# Side-chain replacements in a minibinder against acetolactate synthase 2 small subunit

The target was the acetolactate synthase 2 small subunit from Gammaproteobacteria.

Target sequence: MAHYQLTIKANKRPETLERILRVIRHRGFEVKSLNVEENDTVFDLKLTLTSQRPLSLLTHQLDKLFDVIEIN

Starting binder sequence: GRNDVTVTLEPTEDPDIFDAVFNLAGKQITLRAALKHRRSAVIRAAGLAVELFRPQMTRIVAENMLRQLLEIKKDFSEEEKELLRDHLREFL

This is the structural model for those sequences.
């Protein structure tokens, strides 16, 4: 079991955050905490995650999402 | 416990910005938003919380979450209340 921290910047559209969370769960990652800062144009997400899988599997899939601007 | 969902609205150092905080089963979501958009932000946060807490959602948890949301802010319109219920409908 590994623990990860991930920061995501995403476009502010209604379905964006829910889609991100569904991808995370589908790929076998559990979100332990999610902090979202909503401003006028974007969502800034800070997540702590746990998984038996390497983080790169998740970040590769999240990077394919149209509304995801940046992942760190 | 596993059924002890909490929902709170918390001030920040900026009086125009608040946190909506949801906790269940050791998981936490915080949505920080402008107070002028409070009602829409809380509705959005509820949807995120449902997605985050999905593996732990039961009818009891959903009922408790809805009750707390409606108690926190009494100024939701009937349409806004229905949006909150829609997020939780599959569990009620």
């Amino acid at each position: 079991m590994a623990h990860y921290q991930l920061t995501i910047k995403a476009n502010k559209r209604p379905e964006t955050l829910e889609r991100i969370l569904r991808v995370i769960r589908h790929r076998g990652f559990e979100v332990k905490s999610l902090n979202v800062e909503e401003n006028d144009t974007v969502f800034d997400l800070k997540l702590t995650l746990t998984s038996q899988r390497p983080l790169s599997l998740l970040t590769h899939q999240l990077d394919k999402l149209f509304d995801v601007i940046e992942i760190n | 416990g596993r059924n002890d969902v909490t929902v709170t609205l918390e001030p920040t150092e900026d009086p125009d910005i608040f946190d909506a905080v949801f906790n269940l089963a050791g998981k936490q979501i915080t949505l920080r938003a402008a107070l002028k958009h409070r009602r829409s932000a809380v509705i959005r946060a509820a949807g995120l919380a449902v997605e985050l807490f999905r593996p732990q959602m039961t009818r009891i948890v959903a009922e408790n979450m809805l009750r707390q949301l409606l108690e926190i802010k009494k100024d939701f319109s009937e349409e806004e209340k229905e949006l909150l219920r829609d997020h939780l409908r599959e569990f009620l």

All structures were computational predictions, and every effect was calculated at the modelled interface rather than measured.

## The paired strands and the neighbouring helix

The first variant put valine in place of the binder's Arg32, leucine in place of Ala41 and arginine in place of Glu51. Predicted binding was far weaker, and no reliable complex emerged. Arg32, on the binder's third strand, had rested against target Glu37, while Ala41, on its first helix, had no steady contact. Glu51, on that helix, had formed a salt bridge with target Arg25, so arginine there may have turned attraction into repulsion.

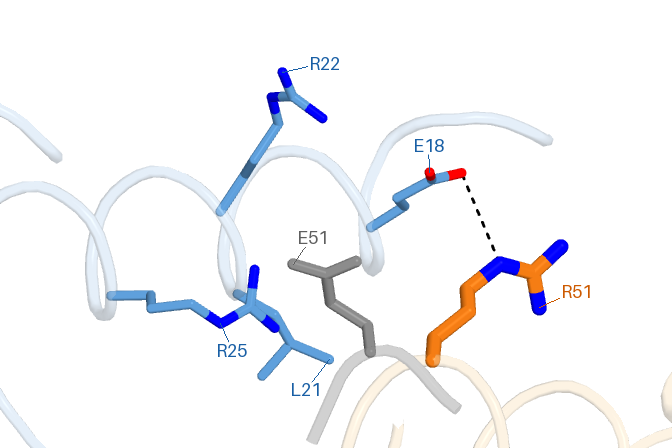
Arginine (orange) in place of Glu51 (gray), with target Glu18, Leu21, Arg22 and Arg25 in blue. Throughout, dashed lines are the polar contacts of just the one model drawn; some don't hold up in repeat predictions, and the text doesn't count them.

Tyrosine in place of Arg32, with phenylalanine in place of both Leu48 and Leu52 on the helix, was expected to reduce affinity greatly. Phe48 exchanged target Glu18 and Leu21 for Phe43, and Phe52 touched more of the target than leucine had. However, position 32 lost its backbone hydrogen bond to target Glu38, and binder Lys27 its salt bridge to target Glu30. The rings may have displaced the strand.

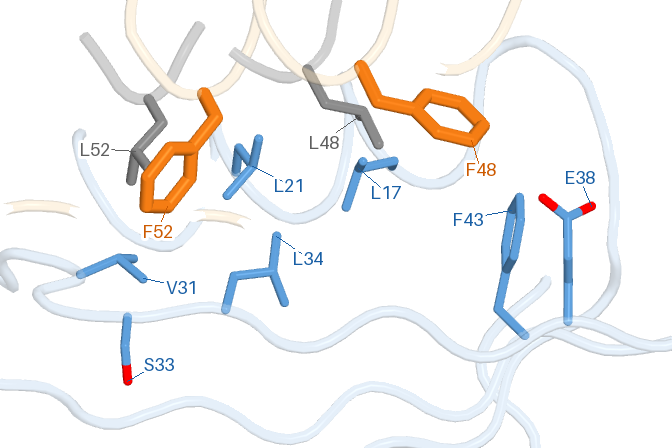
Phenylalanine in place of Leu48 and Leu52, with target Leu17, Leu21, Val31, Leu34 and Phe43.

With tryptophan in place of Ile29 and glycine in place of Thr30, the modelled interaction became much weaker. The original strand residues had lain against target Leu34 and Asn35, respectively, and Thr30 had made backbone hydrogen bonds with target Leu34 and Val36. The variant could not be placed with confidence, but added bulk beside a flexible glycine could plausibly unsettle this pairing.

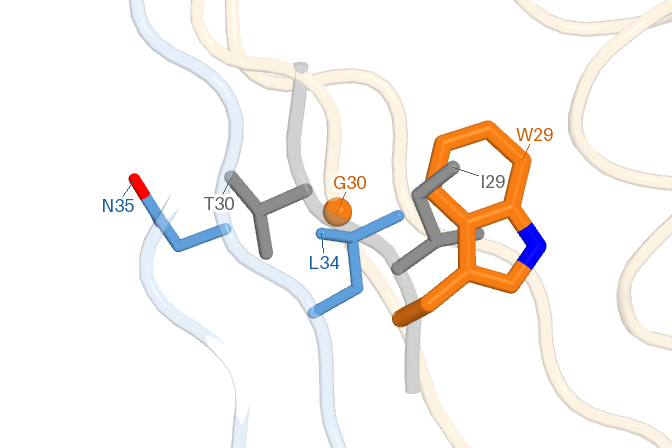
Tryptophan in place of Ile29 and glycine in place of Thr30, with target Leu34 and Asn35.

Tryptophan in place of both Thr30 and Leu48 had a negative predicted effect. Trp30 preserved the contacts of threonine, whereas Trp48 left target Leu21 for Val36 and Phe43. Binder Arg44 lost its contact with target Phe43, and binder Arg32 with target Glu37. This suggested crowding around position 48, although neither replacement was tested alone.

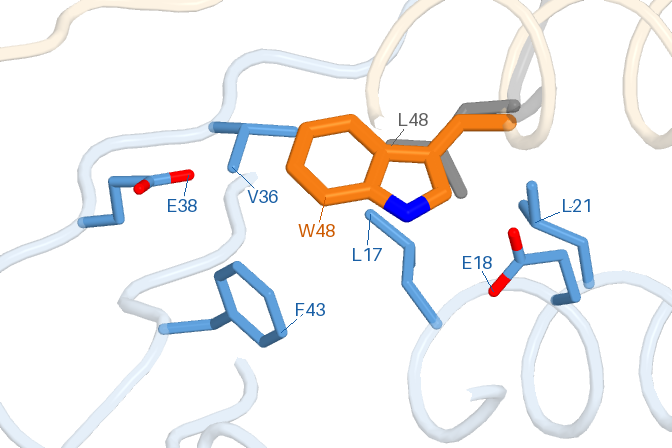
Tryptophan in place of Leu48, with target Leu17, Glu18, Leu21, Val36 and Phe43.

Aspartate in place of Lys27 and glycine in place of Ile29 made predicted binding far weaker, leaving the binder's position uncertain. Aspartate would bring a negative charge to target Glu30, which lysine had complemented, and glycine removed the side chain that had covered target Leu34.

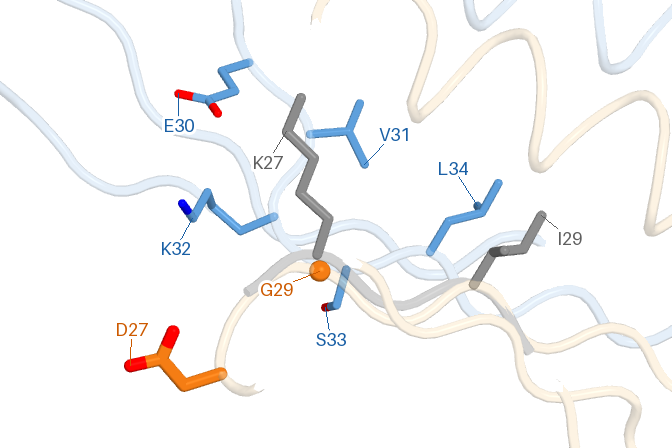
Aspartate in place of Lys27 and glycine in place of Ile29, overlaid on the earlier pose, with target Glu30 to Leu34.

The next variant carried tyrosine in place of Gly26, aspartate in place of Thr30 and tyrosine in place of Arg44. The predicted effect was strongly negative, with no dependable model of the complex. Gly26, in a loop, had only grazed target Lys32, but Arg44 had reached from the helix to form a salt bridge with target Glu38. Tyrosine could not supply that charge, and aspartate generally suits a strand less well than threonine.

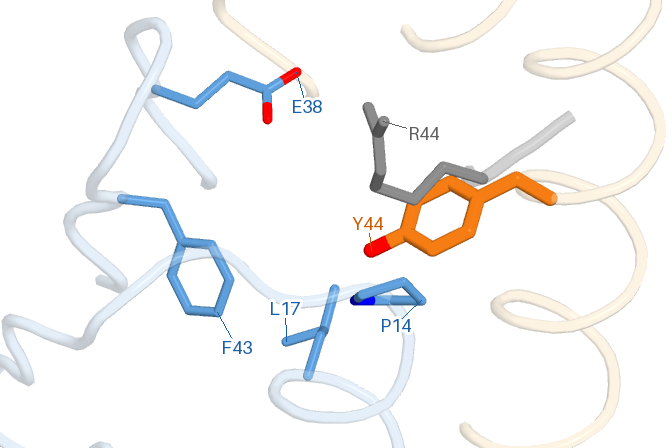
Tyrosine in place of Arg44, with target Pro14, Leu17, Glu38 and Phe43.

Tyrosine in place of Gln28, threonine in place of Ile29 and glycine in place of Arg32 were expected to reduce affinity sharply. No convincing bound arrangement was found. Gln28 had paired with the backbone of target Lys32 and Leu34, and binder Arg32 with that of target Val36 and Glu38. Glycine may have loosened one end of this pairing, while threonine offered target Leu34 a more polar partner.

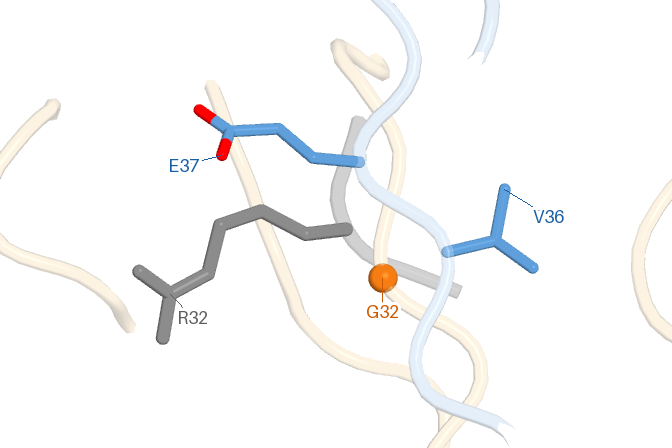
Glycine in place of Arg32, overlaid on the earlier pose, with target Val36 and Glu37.

Alanine in place of Thr30, arginine in place of Ala33 and histidine in place of Arg44 greatly weakened the modelled interaction. Ala33, on the strand, had made only marginal contact with target Glu38. Without a trustworthy structure the cause remained open, though the loss of a strand-favoring threonine and of the charge at position 44 were both candidates.

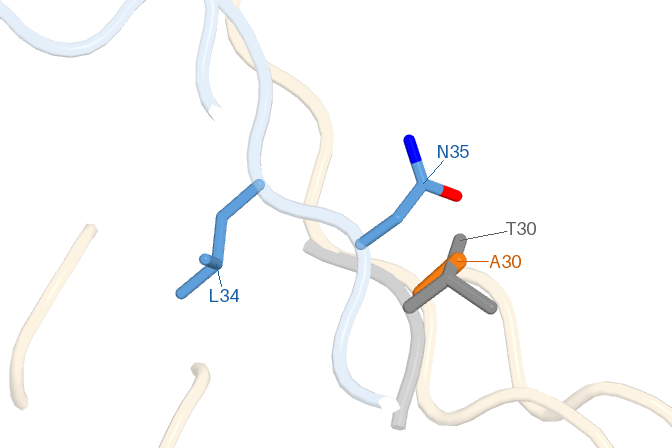
Alanine in place of Thr30, with target Leu34 and Asn35.

## The hydrophobic patch and its border at target Glu30

Tyrosine in place of Lys27, with valine in place of both Ile29 and Leu52, made predicted binding far stronger. Tyr27 traded the salt bridge with target Glu30 for a hydrogen bond and also lay against target Val31 and Lys32. Val29 kept the contact with target Leu34. Val52, although smaller than leucine, touched target Leu21 and Leu34 as well as Val31, and binder Leu48 also reached target Leu34. Shorter side chains may have let the surfaces settle together, but the individual contributions were not separated. This variant succeeded the starting binder as the working design.

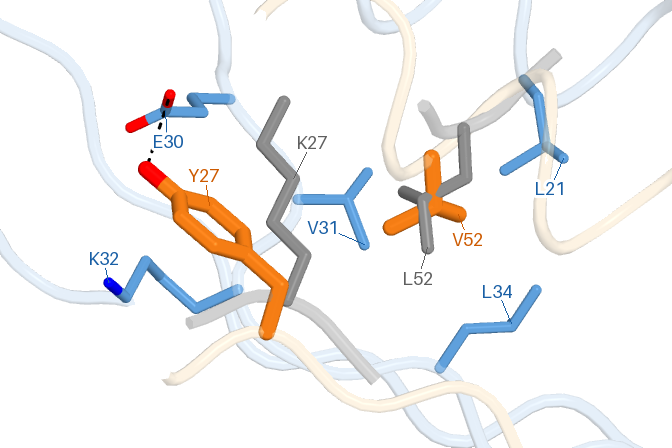
Tyrosine in place of Lys27 and valine in place of Leu52, with target Leu21, Glu30, Val31, Lys32 and Leu34.

On that background, tyrosine in place of both Leu48 and Val52 had a strongly negative predicted effect. Tyr48 formed a hydrogen bond with target Glu38, and Tyr52 with the target backbone from Val31 to Ser33. Yet backbone bonds were lost at both ends of the strand pairing, from binder Gln28 to target Lys32 and from binder Arg32 to target Glu38. Large rings again appeared to gain contacts at the strand's expense.

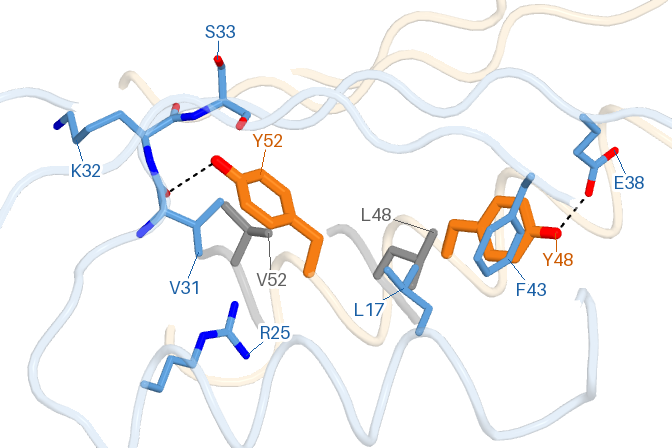
Tyrosine in place of Leu48 and Val52, with target Leu17, Arg25, Val31 to Ser33, Glu38 and Phe43.

Lysine in place of Tyr27 and alanine in place of Leu48 were expected to enhance affinity. Lysine restored the salt bridge to target Glu30, while alanine kept target Leu17 but gave up Leu21 and Leu34. Elsewhere, binder Leu31 gained contact with target Glu38, and binder Thr30 lost contact with target Asn35. The recovered charge pair, a less crowded helix face, or both could account for the gain. Both replacements joined Val29 and Val52 in the working design.

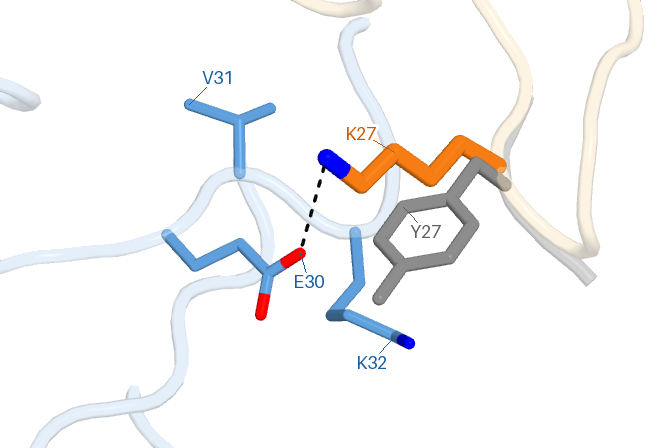
Lysine in place of Tyr27, with target Glu30, Val31 and Lys32.

## The strand pairing and the surface around target Arg25

With aspartate in place of Lys27, lysine in place of His37 and glutamine in place of Arg54, predicted binding was far weaker. Gln54 removed a positive charge on the helix near target Arg25, but like charges met elsewhere. Asp27 sat close to target Glu30, despite forming a salt bridge with target Lys32, and Lys37, in a binder loop, approached target Lys12. These repulsions may have outweighed any relief.

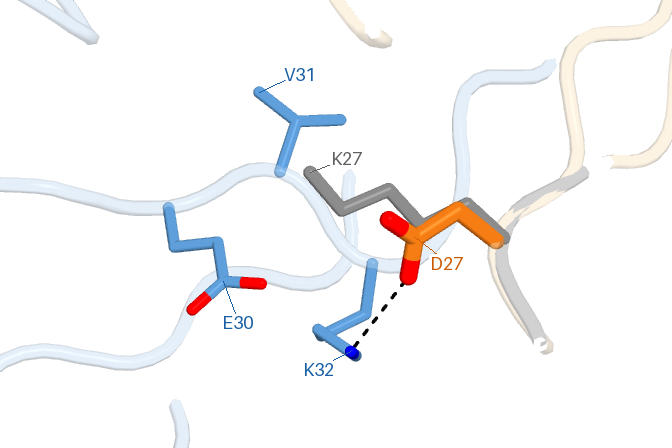
Aspartate in place of Lys27, with target Glu30, Val31 and Lys32.

Proline in place of Leu31 and lysine in place of Arg54 left the modelled interaction much weaker and its geometry unresolved. Leu31 had rested against target Val36 and Glu38 from within the paired strand. Because proline distorts strands, whereas lysine conserved the charge at position 54, proline was the likelier cause.

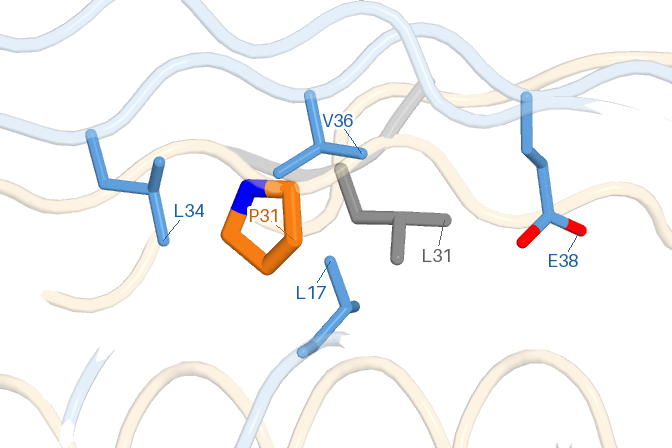
Proline in place of Leu31, overlaid on the earlier pose, with target Leu17, Leu34, Val36 and Glu38.

Isoleucine in place of Gln28, phenylalanine in place of Val52 and tyrosine in place of Arg54 were expected to reduce affinity greatly. Val52 had fitted against target Leu21 and Val31. The new contacts could not be modelled reliably, but the result agreed with those of the other variants bearing a ring at position 52.

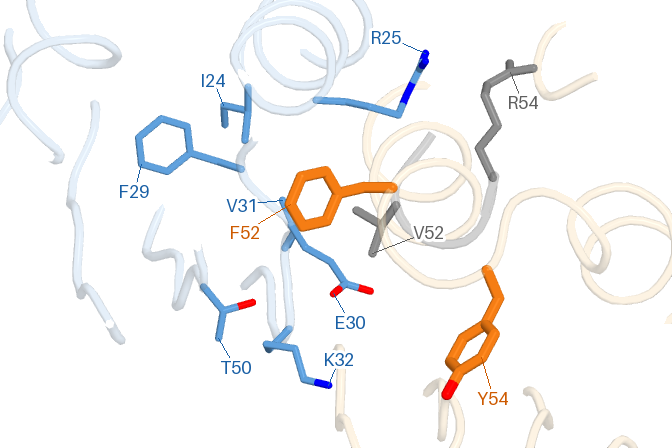
Phenylalanine in place of Val52 and tyrosine in place of Arg54, overlaid on the earlier pose, with target Ile24, Arg25, Phe29 and Val31.

Arginine in place of Gln28 and tyrosine in place of Leu31 left predicted binding essentially unchanged. Arg28 made the same backbone hydrogen bonds as glutamine. Tyr31 added a contact with target Leu17 and a hydrogen bond to target Glu38, while binder Arg44 parted from target Phe43. Gains and losses may have cancelled, and the working design was retained.

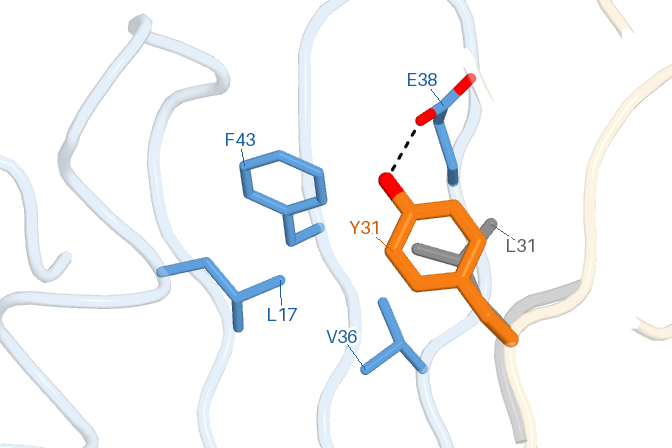
Tyrosine in place of Leu31, with target Leu17, Val36, Glu38 and Phe43.

For methionine in place of Gln28, leucine in place of Ala48 and lysine in place of Glu51, the predicted effect was negative. Met28 maintained the backbone pairing, and Leu48, like alanine, touched only target Leu17. Lys51 still lay against target Glu18 and Leu21 but lacked the salt bridges that glutamate had made with target Arg22 and Arg25, which seemed the most direct explanation.

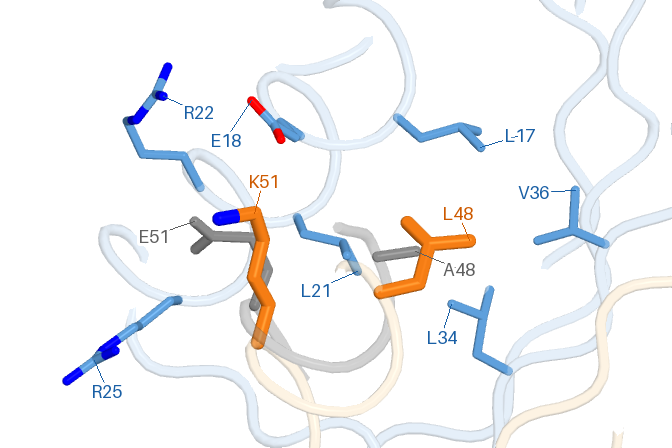
Lysine in place of Glu51 and leucine in place of Ala48, with target Leu17, Glu18, Leu21, Arg22 and Arg25.

## The interface as a whole

The best design carried valine in place of Ile29, alanine in place of Leu48 and valine in place of Leu52. Its interface was modelled with confidence, and its predicted binding was far stronger than that of the starting binder.

Final binder sequence: GRNDVTVTLEPTEDPDIFDAVFNLAGKQVTLRAALKHRRSAVIRAAGAAVEVFRPQMTRIVAENMLRQLLEIKKDFSEEEKELLRDHLREFL

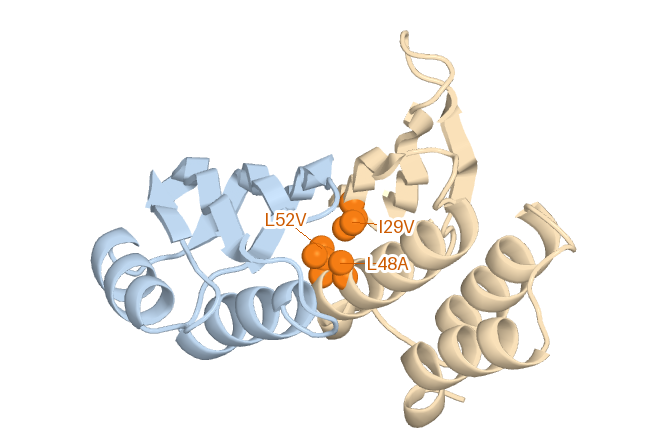
The final complex, with the target pale blue, the binder pale orange and the side chains that differ from the start as orange spheres.

The predictions favored a binder strand whose backbone at positions 28, 30 and 32 paired with target Lys32, Leu34, Val36 and Glu38. Between those positions, binder Val29 covered target Leu34 and binder Leu31 covered target Val36, with tyrosine apparently tolerated at position 31. On the helix they favored small hydrophobic side chains, with Ala48 against target Leu17 and Val52 against target Leu21 and Val31. Complementary charges bordered this core: binder Lys27 for target Glu30, binder Arg44 for target Glu38, and binder Glu51 for target Arg22 and Arg25.

Since every variant combined replacements, preferences at single positions remained inferences. With that qualification, the predictions disfavored glycine or proline in the paired strand, reversed charges at positions 27 and 51, and aromatic rings at positions 48 and 52, even where those rings added contacts.